Fitting a minibinder to the aromatic and basic surface of a DUF1801 protein

A surface that mixes aromatic rings with lysines and arginines poses a double problem. The rings offer nonpolar faces to cover, while the charged groups need water or polar partners, and a binder must accommodate both side by side. The site studied here, on the strands and loops of a DUF1801 domain-containing protein from Bacteroidota, was such a surface. All structures and outcomes below came from a structure prediction model, and real binding may differ.

Target sequence: MLEDLNNFYLNKAEPERSVFMALRHIIINFDQEITEAWKYRMPCFCYRGKPFCYLWKDKVSEAPYLLVVKGGQIDHPSLVQGNRAKMKILPIDVAQDIPINEIKEVLTLAKALY

Starting minibinder, 63 residues: QTKSREEVEEFFRENPAAREYYERALANPDLADPEVLAELFVDDPDATPIANFLADLLEQLAQ

In silico complex, binder last:
Amino acid sequence: MLEDLNNFYLNKAEPERSVFMALRHIIINFDQEITEAWKYRMPCFCYRGKPFCYLWKDKVSEAPYLLVVKGGQIDHPSLVQGNRAKMKILPIDVAQDIPINEIKEVLTLAKALY
Amino acid sequence: QTKSREEVEEFFRENPAAREYYERALANPDLADPEVLAELFVDDPDATPIANFLADLLEQLAQ
């Protein structure tokens, strides 16, 4: 629902709120065909009608990350698979500048798989 | 969003696999993680409405 999506972004403390909002803008502006939806109680960015990436957070630390749907097919130093079968994450350190160039590199590689 | 008892019972009646998953999540909270659901259904986009309802129910477990 639109209300739930807005609440995801608004019901966070700083600096996480500003970081999630910046990530939202980076992803939406990456490609004009990307749309945003609410799936699995996470912001879901879709490309060509299919899930492309989500915004989520570490369960323990609450550190933000991009959850890249086709990440398992991408070899990039910023991506971490962990125990995931098919997806990878791009972790975001809220104490540092947002790594815009690395994010765009990953999104470019992911987009090529669609 | 809070689901009523009647909505939940109808949902589980129509989606018995979702009931099974919910019952497993009662015993293993890691199954309630939205990321786990998203990966489980990654190849079945038609299941998204079912999975979204299930995600709402799993959040209610903390209440």

The starting model presented its third and fourth helices to the target. On the third, binder Pro34, Leu37 and Ala38 lay against a patch formed by target Tyr40, Met42, Tyr54 and Trp56, while binder Glu35 and Glu39 reached toward the loop running from target Arg84 to Met87. The fourth helix ran along target Lys39, Tyr40 and Arg41. Each round applied one or two swaps to the binder and compared the result with the best design so far.

Round 1 made F41L and A55Q, and the pair was inferior by the score. Binder Phe41, on the third helix, had only grazed target Tyr40, while Ala55, on the fourth, had rested against it. The variant had no reliable docking arrangement. A glutamine may have been too long for that space, or the smaller leucine may have weakened the binder's core.

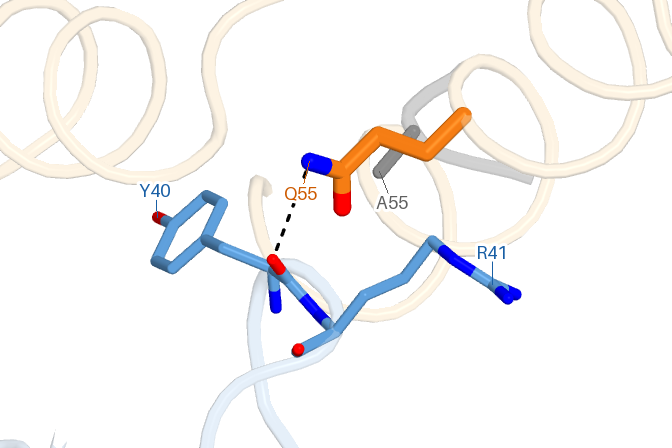
A55Q near target Tyr40 and Arg41, with the old side chain gray, the new one orange and target residues blue, as in all close-ups. Each close-up shows one of several predicted models, with close polar atoms joined by dashes; the discussion ignores those that don't recur across predictions.

In round 2, D33L with D43S was computed to be strongly unfavorable. Both aspartates sat in binder loops, Asp33 hydrogen bonding to target Trp56 and Asp43 forming a salt bridge with target Lys86. Leucine's side chain cannot hydrogen bond and serine has no charge, which may explain why the model could no longer place the binder with confidence.

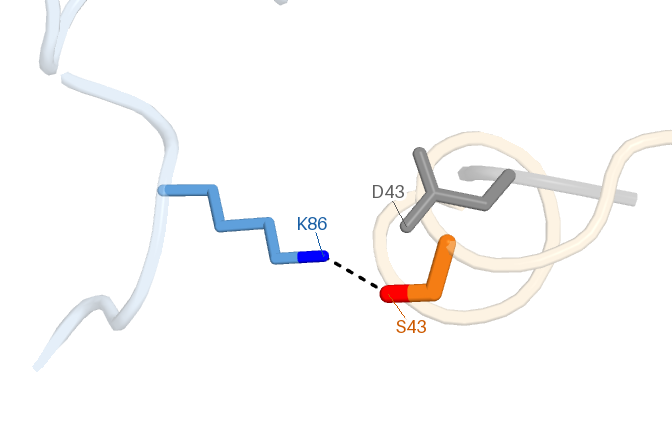
D43S beside target Lys86.

Round 3 combined E35L and N52R and was far inferior by the score. Binder Glu35 had hydrogen bonded to target Tyr65 and paired with Arg84, and binder Asn52 had hydrogen bonded to the backbone of target Tyr40. No trustworthy complex emerged. Removing an acid and adding a base both plausibly worked against a positively charged site.

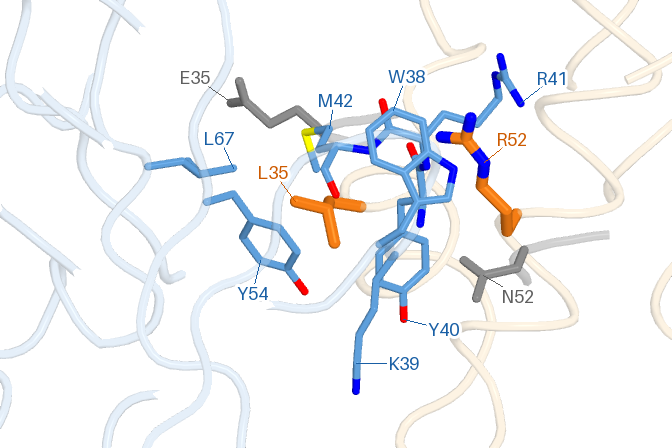
E35L and N52R, with the variant laid onto the earlier pose, among target Trp38, Lys39, Tyr40, Arg41, Met42, Tyr54 and Leu67.

D56A and E59T, in round 4, were computed to be highly unfavorable. Both acids on the binder's fourth helix had formed salt bridges with target Arg41, and the variant's position was uncertain. Two short, neutral replacements probably left that arginine with neither a countercharge nor a broad surface to lie on.

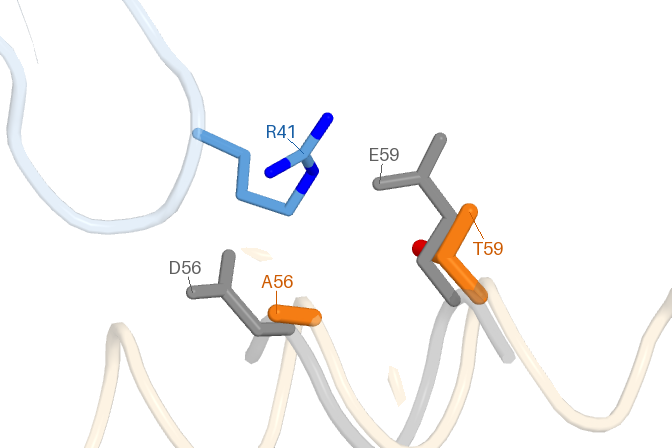
E59T and D56A near target Arg41, with the variant laid onto the earlier pose.

Round 5 introduced K3F and L31E, which together were superior by the score and were kept. Binder position 3 had no lasting contact with the target as either residue. Loop residue Leu31 had none either, but Glu31 made a backbone hydrogen bond to target Lys59, and binder Asn52 now also leaned on target Tyr40. Both swaps made the binder more negative, which may have suited the site, though neither was tested alone.

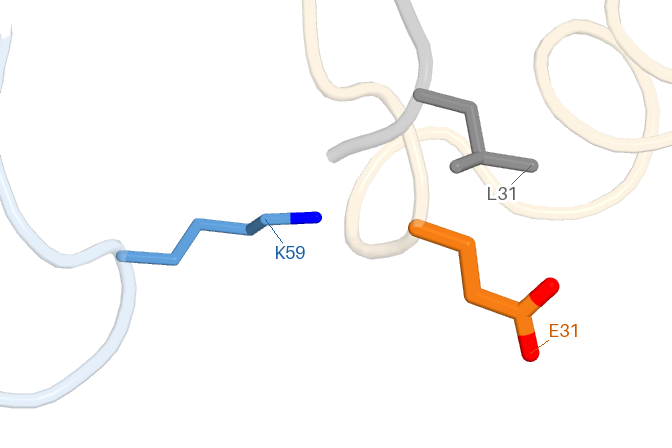
L31E beside target Lys59, with the old binder laid onto the new pose.

Round 6, with A32S and D43G, was computed to be unfavorable. Binder Ala32 had made a backbone hydrogen bond to target Lys59, which Ser32 scarcely reached, and the bond from Glu31 also disappeared. Gly43 gave up the salt bridge to target Lys86. Both binder loops thus lost polar attachments, and either loss could have mattered.

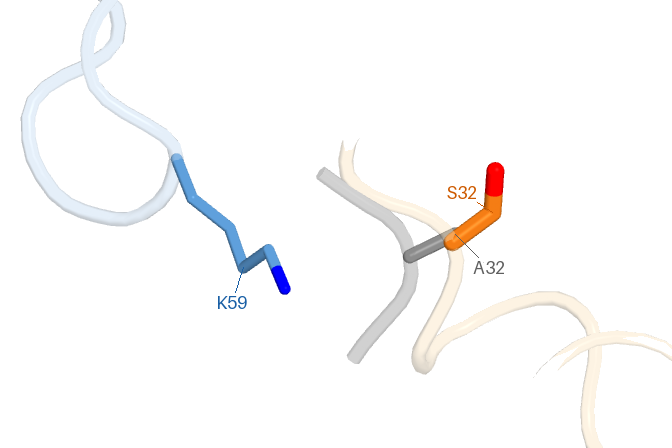
A32S beside target Lys59.

The single swap E35R in round 7 proved far inferior by the score. Binder Glu35 had lain against target Met42 and Leu67 while its carboxylate engaged Tyr65 and Arg84. With arginine there, the model found no dependable placement. The likely cause was a long, positive side chain facing target Arg84 where a salt bridge had been.

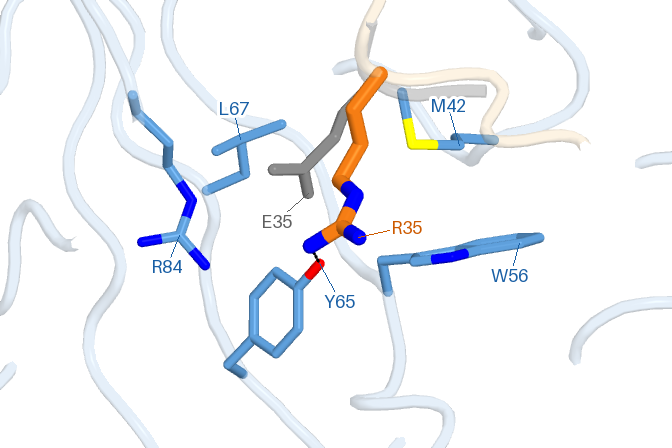
E35R among target Met42, Trp56, Tyr65, Leu67 and Arg84.

Round 8 paired F53Y with E59W and was computed to be strongly favorable, so both entered the best design so far. Position 53, on the binder's fourth helix, stayed out of steady contact. Binder Glu59 had rested on target Arg41, by then without a salt bridge, and Trp59 took over that contact. An indole offers arginine a broad face and possibly a cation–π interaction, an attractive explanation, although Tyr53 may have contributed indirectly.

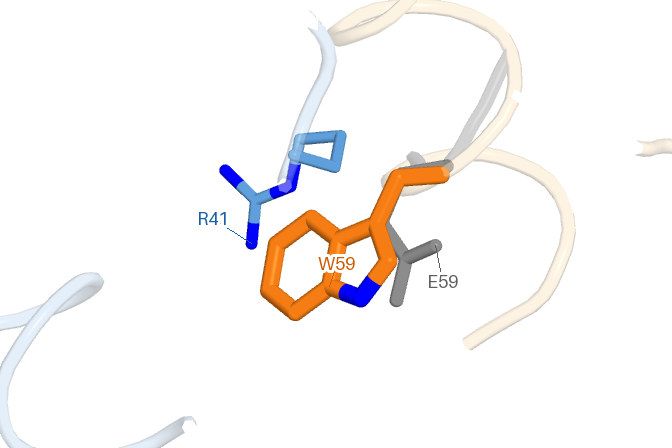
E59W beside target Arg41.

In round 9, T48E alone was superior by the score and was carried forward. Binder Thr48, on the fourth helix, had been touching target Tyr40. Glu48 kept that contact and extended to target Lys39, lying along it and forming a salt bridge. The new pairing apparently outweighed losses elsewhere, including the hydrogen bond from binder Asp33 to target Trp56.

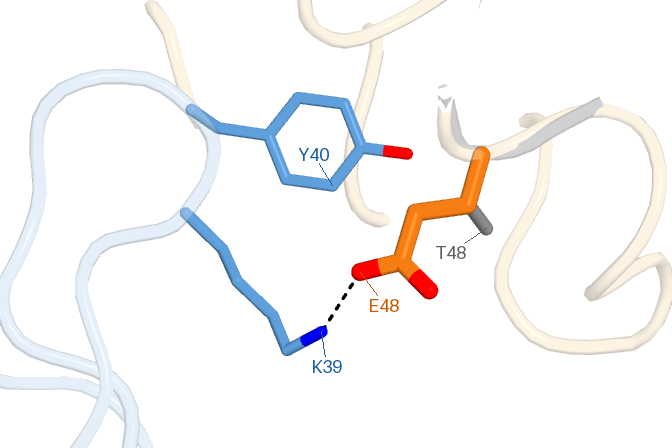
T48E with target Lys39 and Tyr40.

Round 10 tried E35I and A38L, left the score essentially unchanged, and was not adopted. Binder Ile35 abandoned target Tyr65, Leu67 and Arg84 for Met42 and Trp56. Binder Leu38 kept alanine's contacts with target Tyr40 and Tyr54 and added Met42 and Leu67. Extra nonpolar contact seemed to offset the lost polar bonds, so an acid at position 35 was not indispensable in this combination.

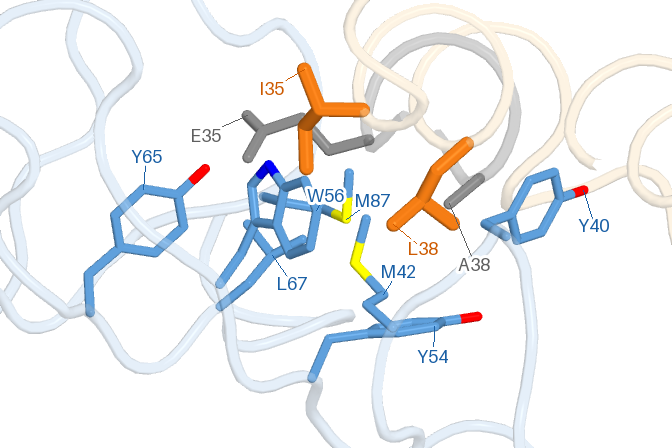
A38L and E35I among target Tyr40, Met42, Tyr54, Trp56, Tyr65, Leu67 and Met87.

A51L and W59E made up round 11 and were computed to be very unfavorable. Binder Glu59 formed a salt bridge with target Arg41, but that did not rescue the variant. Leu51 touched target Tyr40 as alanine had, while binder Asn52 and Ala55 stopped packing against it. The larger leucine may have pushed the helix away, and losing the indole may have added to the cost.

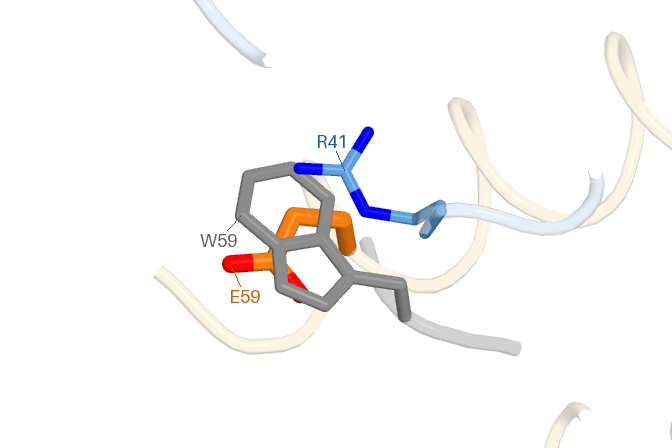
W59E beside target Arg41.

Round 12, combining D43N and N52R, came out inferior by the score. Binder Asn43 kept only a faint contact with target Lys86 in place of the salt bridge. Binder Arg52 lost the hydrogen bond to the backbone of target Tyr40 and brought its positive charge close to target Lys39. Both changes appeared to worsen the charge match.

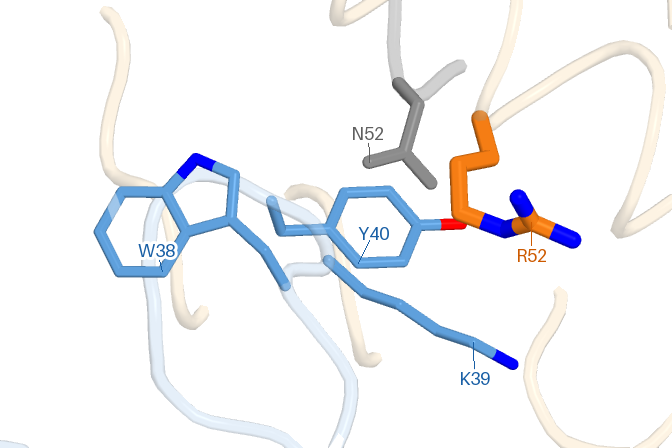
N52R near target Trp38, Lys39 and Tyr40.

For round 13, L37M with E39Q was computed to be unfavorable. Binder Met37 touched target Tyr40 much as leucine had. Binder Glu39 had hydrogen bonded to the backbone of target Ala85, Lys86 and Met87, whereas Gln39 merely rested against Arg84 and Met87. A carboxylate is well suited to gathering backbone NH groups, making its loss the likelier, though unproven, cause.

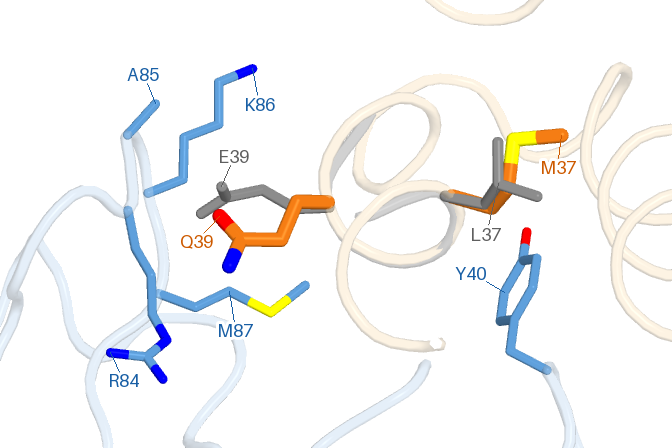
E39Q and L37M with target Tyr40, Arg84, Ala85, Lys86 and Met87.

Round 14 tested E48W, which was inferior by the score. Binder Trp48 lay against target Pro51, giving up glutamate's contact with Tyr40 and its salt bridge to Lys39. Together with the earlier threonine, this suggested that the position benefited from a charge able to reach the lysine more than from bulk.

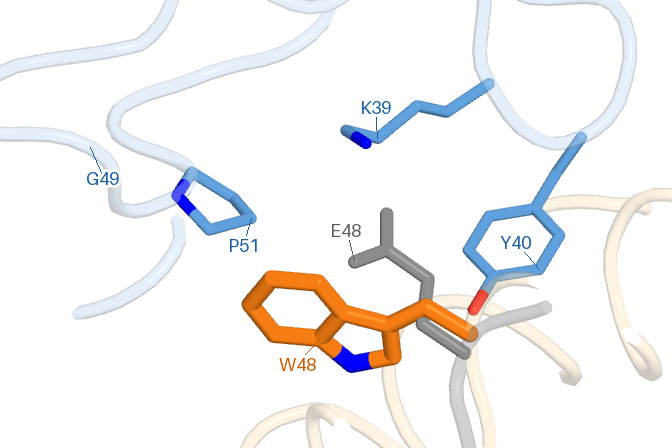
E48W near target Lys39, Tyr40, Gly49 and Pro51.

In round 15, D33N and D56W were computed to be roughly neutral and were not retained. Binder Asp33 had only brushed target Trp56, and Asn33 brushed both it and Tyr65. Binder Trp56 replaced aspartate's salt bridge to target Arg41 with nonbonded packing against the same arginine, perhaps an even exchange.

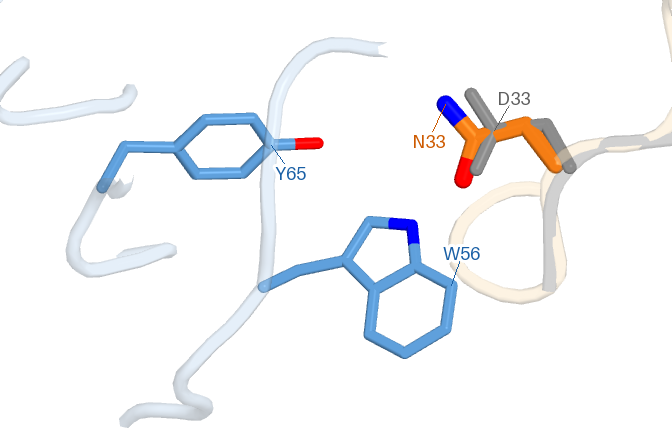
D33N near target Trp56 and Tyr65.

Round 16 made D33N by itself, again with no real change in the score, and it was set aside. Binder Asn33 made the same marginal contacts with target Trp56 and Tyr65. The charge there thus seemed dispensable at this stage, and the comparison implied that D56W had also been close to neutral.

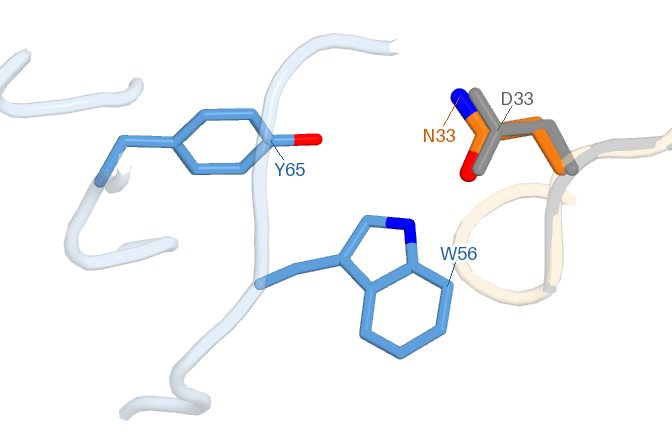
D33N alone, with target Trp56 and Tyr65.

N52Y, in round 17, was computed to be sharply unfavorable. Binder Tyr52 touched target Lys39 and Tyr40 and hydrogen bonded to the lysine, but lost asparagine's bond to the Tyr40 backbone. Binder Glu48 also slipped off that tyrosine. As with arginine, a large side chain seemed a poor substitute for a short amide that reached the target's main chain.

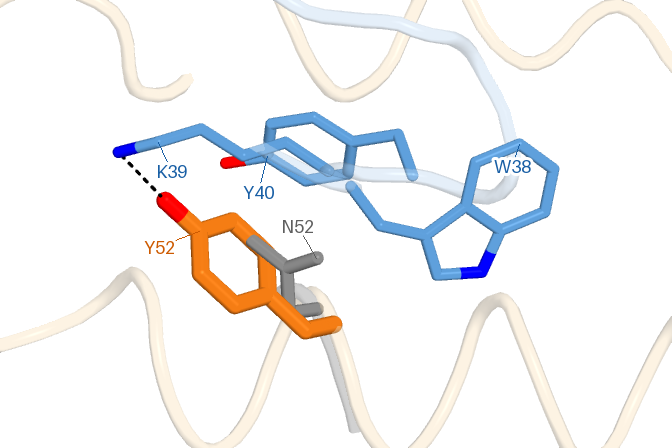
N52Y near target Trp38, Lys39 and Tyr40.

Round 18 brought E14Q and V42P, about level by the score, and neither was kept. Position 14, on the binder's first helix, made no steady contact either way. Binder Val42 had sat against target Lys86 and Met87, while Pro42 only skimmed them, along with Pro51 and Val69. Binder Asp43 moved its salt bridge from target Lys86 to Lys50, which may have compensated.

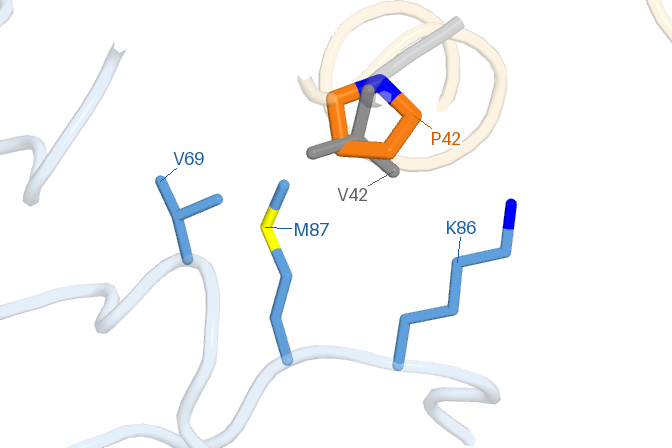
V42P near target Val69, Lys86 and Met87.

In round 19, A51Y with A55S was far inferior by the score. Both new binder side chains touched target Tyr40, as the alanines had, and binder Phe41 gained contact with it while Glu48 lost it. Those contacts did not explain so large a drop, although crowding at position 51 would also fit the earlier leucine result.

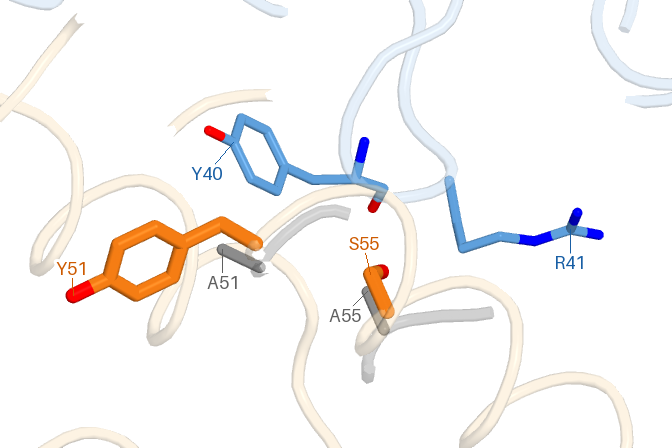
A55S and A51Y with target Tyr40 and Arg41.

The best design overall came from round 9 and carried K3F, L31E, T48E, F53Y and E59W. It was far superior to the start by the score, and its interface was predicted with confidence.

Final sequence: QTFSREEVEEFFRENPAAREYYERALANPDEADPEVLAELFVDDPDAEPIANYLADLLWQLAQ

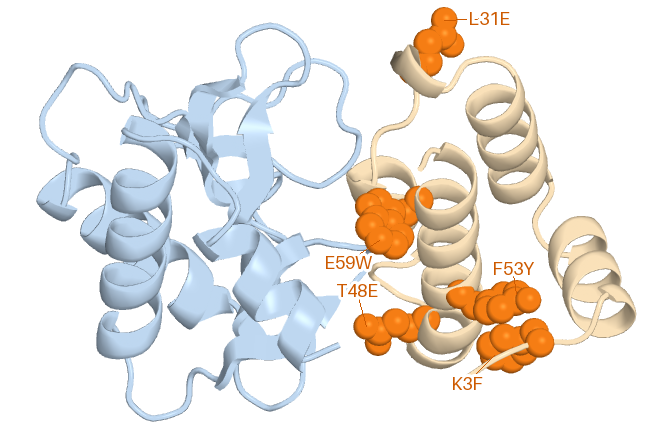
The final complex, with the target pale blue, the binder pale orange and side chains that differ from the start as orange spheres.

The predictions favored a binder that surrounded target Tyr40 with compact side chains: Leu37, Ala38, Ala51, Asn52 and Ala55, with Pro34 covering target Met42 and Trp56 nearby. Binder Asn52 appeared valuable for its hydrogen bond to the target backbone. Every variant that enlarged binder position 51, 52 or 55 fared worse, though only N52Y was tested alone, while position 38 accepted leucine alongside Ile35.

Around this center, the model favored acids facing the target's basic residues: binder Glu48 for Lys39, Glu35 for Arg84 and Tyr65, Asp43 for Lys86, and Glu39 for the backbone from Ala85 to Met87. The binder loop around Glu31 met target Lys59 through backbone hydrogen bonds. Target Arg41 was best served by binder Trp59, introduced together with Tyr53, and either aspartate or tryptophan at position 56. By these predictions, a designer should avoid arginine at binder positions 35 and 52, bulk on the fourth helix where it faces target Tyr40, and removing an engaged acid without supplying another contact in its place.